Side-chain substitutions in a nanobody directed at a GTP pyrophosphokinase

The target is a GTP pyrophosphokinase from Pseudomonadota, possibly a single domain of it: MNLQRAIEIALEAHKGALDKGGNPYILHPLRLMLQMDSEEEMIVAILHDVVEDSEKWSFDKLHKEGFSKKIINSLRSVTKENENEDYEKFIDRSVKDKIGRKVKIADISDNLDISRLKEVTDKDILRINKYKKALEKLKL

The starting binder is a 113-residue nanobody (VHH): DVQLVESGGGLVQPGGSLRLSCAASESISGIIVLAWYRQGPGEQRELVAVIFLSDTAFYADSVKGRFTISRDNAKNMVYLLMSNLRPEDTAVYYCNRNSRAPWGQGTQVTVSS

The site is a largely hydrophobic surface. Target helices contribute L3, I7, L11, I26, L27, L30, M33, L34 and M42, along with the polar Q4, R31 and Q35, while loops contribute G22, N23, P24, M36 and D37. Numbering runs sequentially along each chain and follows no antibody scheme.

All structures and binding outcomes here are predictions, with no affinity measurements behind them. Each round alters the template, meaning the best design so far. The first template is the starting nanobody, which has no reliably predicted position on the target.

(1) A35K in CDR1, F58R in CDR2 and S99Q in CDR3 together weaken the modelled interaction. Two of the substitutions put positive charges in place of nonpolar side chains, but with neither design reliably placed, no contact accounts for the loss.

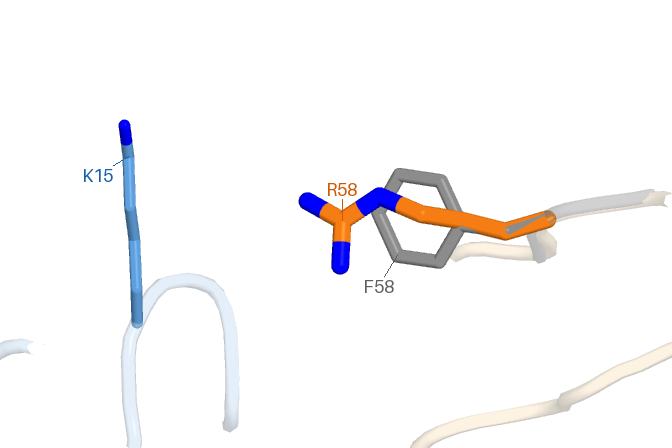
F58R near target K15, with the old binder laid onto the new pose; close-ups show old side chains in gray, new ones in orange and target residues in blue. Dashes in these pictures mark polar contacts in a single prediction; the text counts only contacts that most of the models share.

(2) With S99D alone, the modelled interaction is weaker. A short carboxylate replaces a hydroxyl in CDR3, and the binding mode remains too uncertain to say why this hurts.

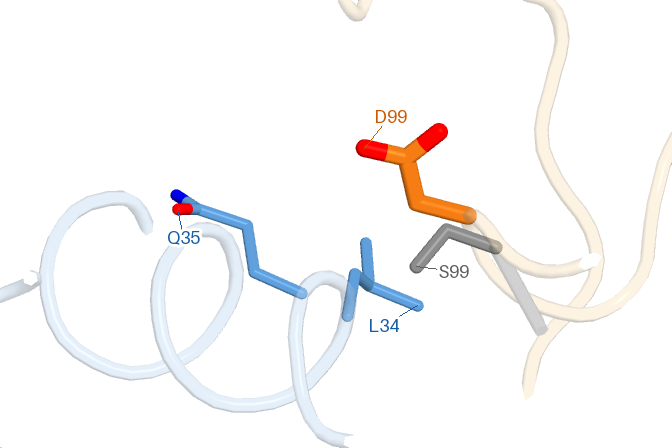
S99D with target L34 and Q35, the old binder superposed on the new pose.

(3) A35F also gives a weaker modelled interaction. Exchanging a methyl group for an aromatic ring demands much more room, though there is no dependable complex in which to judge its fit.

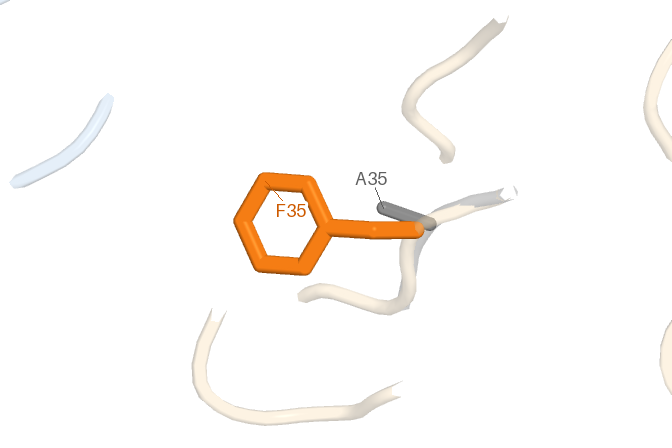
A35F, with the old binder laid onto the new pose and no target residue close enough to draw.

(4) When S54Y in CDR2 joins N98E and R100W in CDR3, the modelled interaction weakens. The loops gain aromatic bulk and negative charge without finding a settled position, and the three effects cannot be separated.

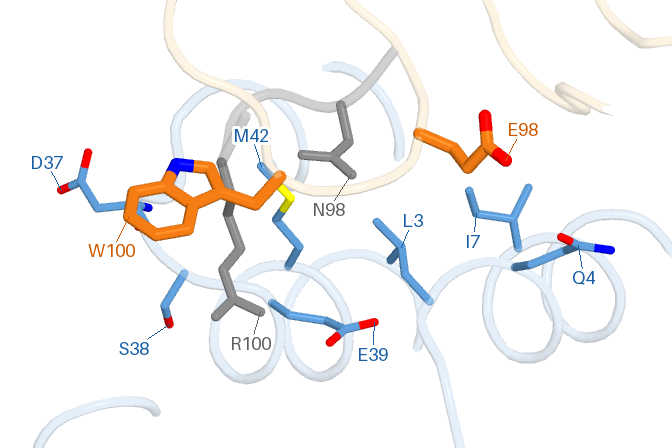
R100W and N98E with target residues including L3, Q4, I7, D37 and M42, the old binder overlaid on the new pose.

(5) R97L, at the start of CDR3, weakens the modelled interaction. A long cationic side chain becomes a branched hydrocarbon, but no trustworthy contacts exist on either side of the comparison.

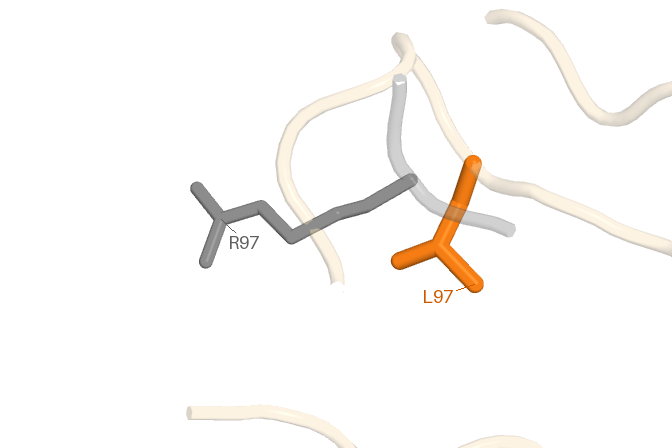
R97L, with no target residue near enough to be shown.

(6) The combination of I32W in CDR1, F58Y and R100L leaves the modelled interaction weaker. Position 32 grows, position 58 stays aromatic and position 100 loses its charge. The nanobody's placement is still unresolved.

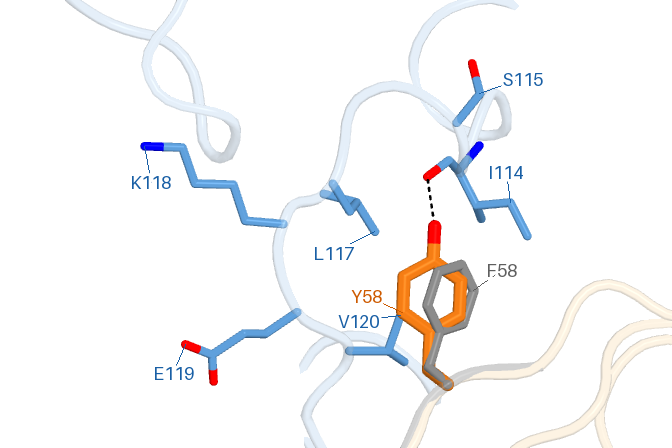
F58Y with target I114, S115 and L117 to V120, the old binder laid onto the new pose.

(7) R100L by itself leaves the modelled interaction essentially unchanged, again without a credible binding mode. This suggests that the loss in round 6 involves I32W, F58Y or the combination. The substitution is not kept.

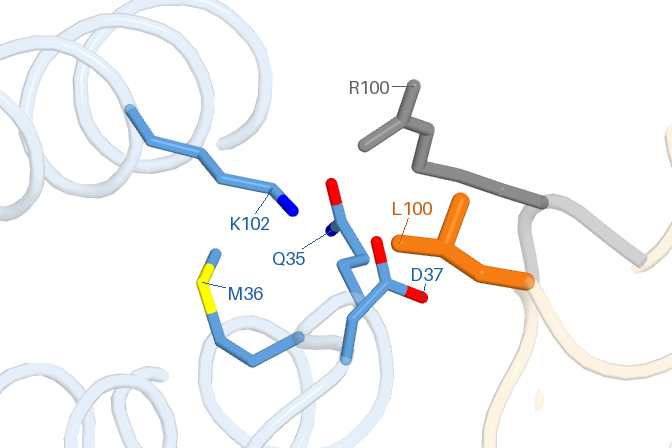
R100L beside target Q35, M36, D37 and K102.

(8) V50N in CDR2, with R97G and S99G, makes the modelled interaction weaker. Glycines can loosen a loop and asparagine gives up hydrophobic surface, but no reliable structure supports either explanation. The starting nanobody remains the template.

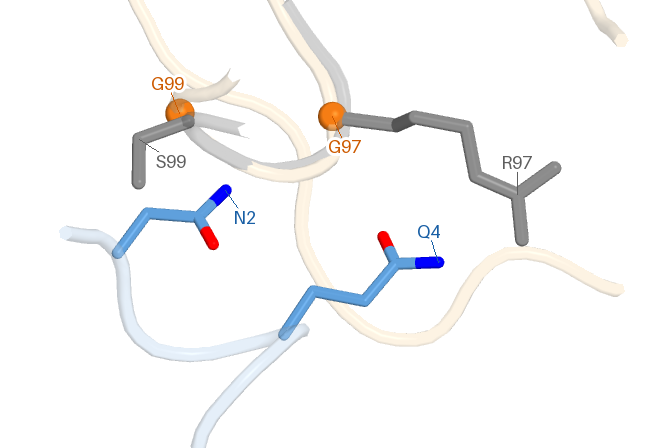
S99G and R97G with target N2 and Q4, the old binder superposed on the new pose.

(9) F58V makes the modelled interaction much stronger. The nanobody now takes up a defined position, with V58 nestled against target I26, L27 and L30. A compact, branched hydrocarbon plausibly fits this aliphatic patch where phenylalanine, or the arginine and tyrosine tried in combinations, would be too large. The variant becomes the template.

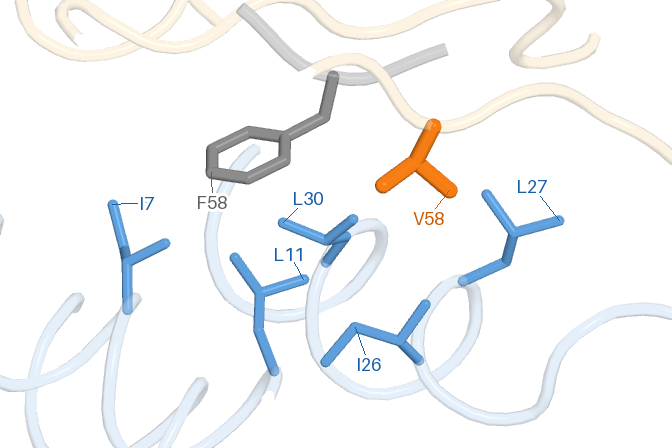
F58V among target I7, L11, I26, L27 and L30.

(10) F52Y in CDR2 weakens the modelled interaction sharply. In the template, F52 rests on target I7, L11 and L30; with tyrosine, the defined binding mode is lost. The only addition is a hydroxyl, which probably finds neither room nor a hydrogen-bonding partner among these nonpolar side chains.

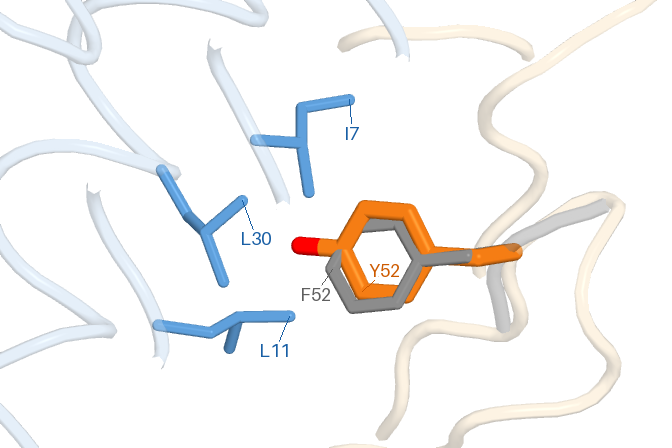
F52Y with target I7, L11 and L30, the variant laid onto the earlier design's pose.

(11) After V33P in CDR1, F52W and R100S, the modelled interaction is far weaker, and the nanobody cannot be placed reliably. In the template, V33 lies against target M33 and L34, F52 fills its hydrophobic patch, and R100 meets target Q35, M36 and D37, forming a salt bridge with the last. Proline may distort CDR1, tryptophan may crowd the patch and serine cannot form a salt bridge, but their shares are unknown.

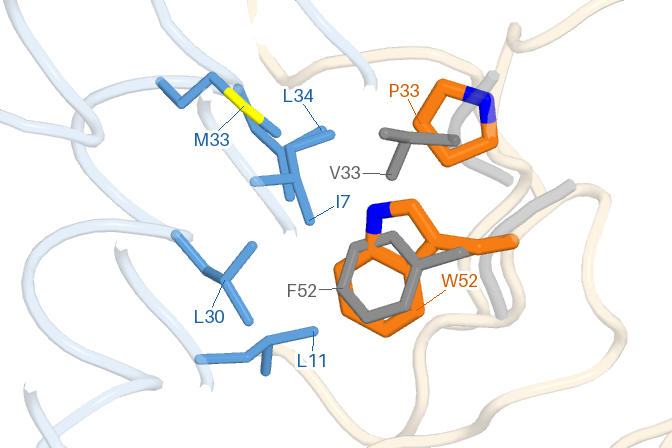
F52W and V33P with target I7, L11, L30, M33 and L34, the variant overlaid on the earlier design's pose.

(12) I32Y, F52M and R100F together produce a much weaker modelled interaction, although a binding mode survives. Y32 retains the isoleucine's contact with target L3 and adds Q4, while M52 meets the same residues as F52. F100 stays against M36 and D37, but gives up the salt bridge, the Q35 contact and arginine's closeness to the like-charged target K102. Binder V50 and D61 gain contacts with target L30 and G22, respectively. These changes do not clearly explain so large a loss; a poorer fit of flexible methionine or the ring beside acidic D37 may contribute.

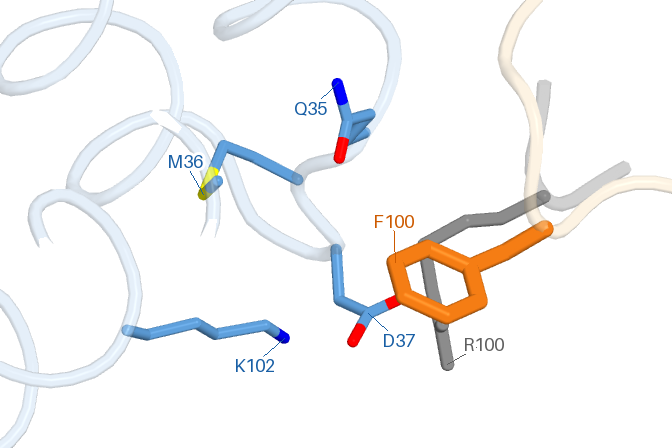
R100F beside target Q35, M36, D37 and K102.

(13) With V58W, the modelled interaction becomes far weaker. Valine's close fit against target I26, L27 and L30 gives way to an uncertain placement. Tryptophan and the original phenylalanine are both hydrophobic, so size and shape are the likely constraints here.

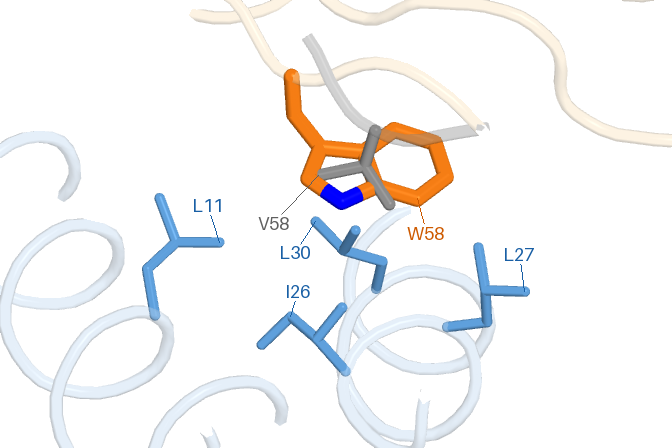
V58W with target L11, I26, L27 and L30.

(14) N98K strengthens the modelled interaction. Asparagine lies against target L34, whereas lysine hydrogen-bonds to the backbone of M36 and D37, its length apparently bringing the amino group within reach of this loop's carbonyls. Nearby, binder S99 gains packing against L34, and R100 loses its packing against Q35 and M36 while keeping the salt bridge. K98 joins V58 in the template.

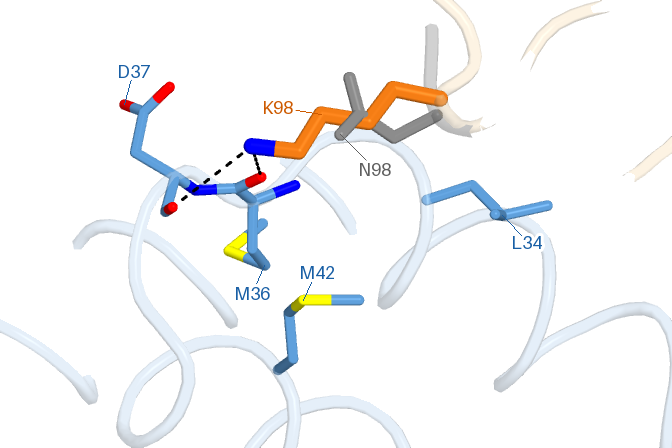
N98K with target L34, M36, D37 and M42.

(15) R97K makes no appreciable difference to the modelled interaction. Both side chains are long and positive, and both only graze target L34, which probably explains the tolerance. The template keeps arginine.

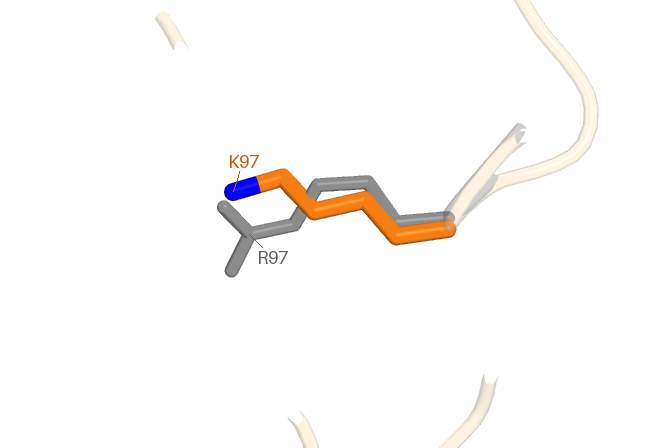
R97K, with no target residue close enough to draw.

(16) Under V50T, the modelled interaction weakens greatly and the defined binding mode disappears. V50 only brushes target L30, so direct contact hardly explains the result. Threonine has almost the same shape, suggesting that nonpolar character matters here, perhaps to support the neighbouring CDR2 side chains.

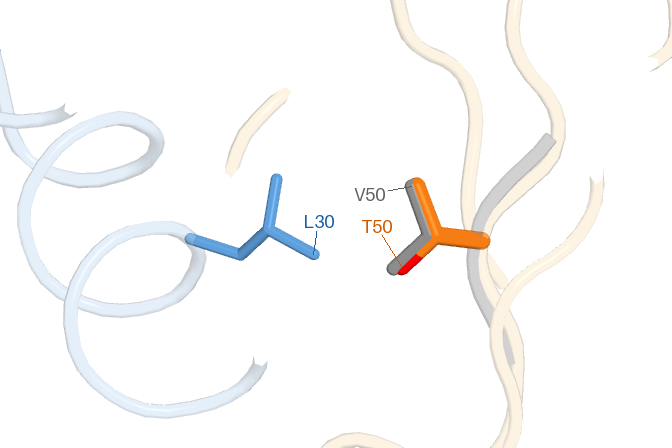
V50T near target L30, the variant laid onto the earlier design's pose.

(17) L53I in CDR2, with S99E and R100N, gives a stronger modelled interaction. I53 sits against target Q4, which leucine scarcely reaches. E99 preserves the main-chain hydrogen bond and packing with L34, gives up serine's additional bond to that backbone, and extends to Q35. N100 trades the salt bridge for hydrogen bonds to D37 and the backbone of Q35, and also lies against D37. Binder K98 loses its bond to M36 but gains contact with M42. A short amide may suit this polar edge well, although no substitution can be credited individually. All three are kept.

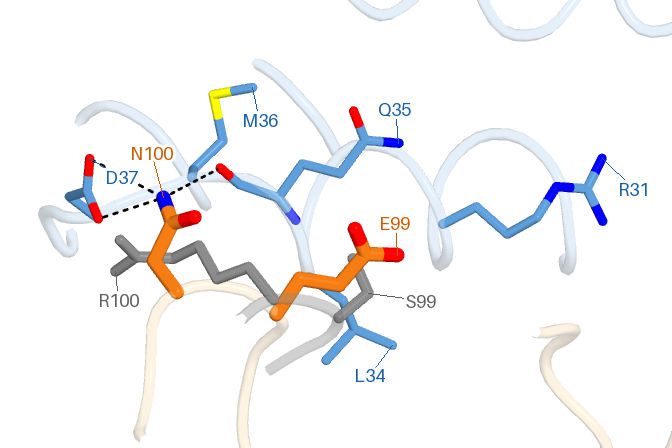
S99E and R100N with target R31, L34, Q35, M36 and D37.

The design from round 17 is the best overall, carrying L53I, F58V, N98K, S99E and R100N. Its interface is predicted with confidence, and its modelled interaction is far stronger than that of the starting nanobody.

Its sequence is: DVQLVESGGGLVQPGGSLRLSCAASESISGIIVLAWYRQGPGEQRELVAVIFISDTAVYADSVKGRFTISRDNAKNMVYLLMSNLRPEDTAVYYCNRKENAPWGQGTQVTVSS

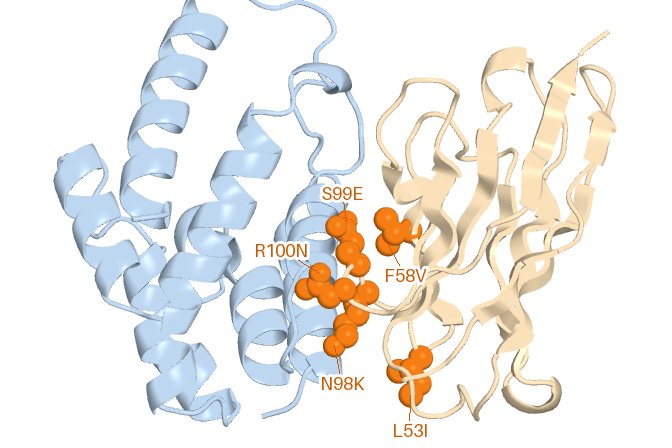
The whole final complex, with the target in pale blue, the binder in pale orange and side chains that differ from the start as orange spheres.

For this target, the predictions favor a closely fitted hydrophobic centre in CDR2. Position 58 calls for a small, branched side chain against target I26, L27 and L30, position 52 for phenylalanine against I7, L11 and L30, and position 50 for nonpolar valine. Around this centre, binder I32, V33 and I53 meet target L3, M33 and Q4, respectively. The framework also contributes, with L47 against target R31 and L34, and D61 hydrogen-bonded through the backbone to N23.

At the edge formed by target L34 to D37, the predictions favor hydrogen bonding from CDR3, much of it to the backbone. Lysine at 98 has the clearest support, while E99 and N100 are supported only as a set with I53, in which a salt bridge to D37 is dispensable. The changes to avoid are aromatic bulk at 58 and an added hydroxyl at 50 or 52, each of which greatly weakens the modelled interaction.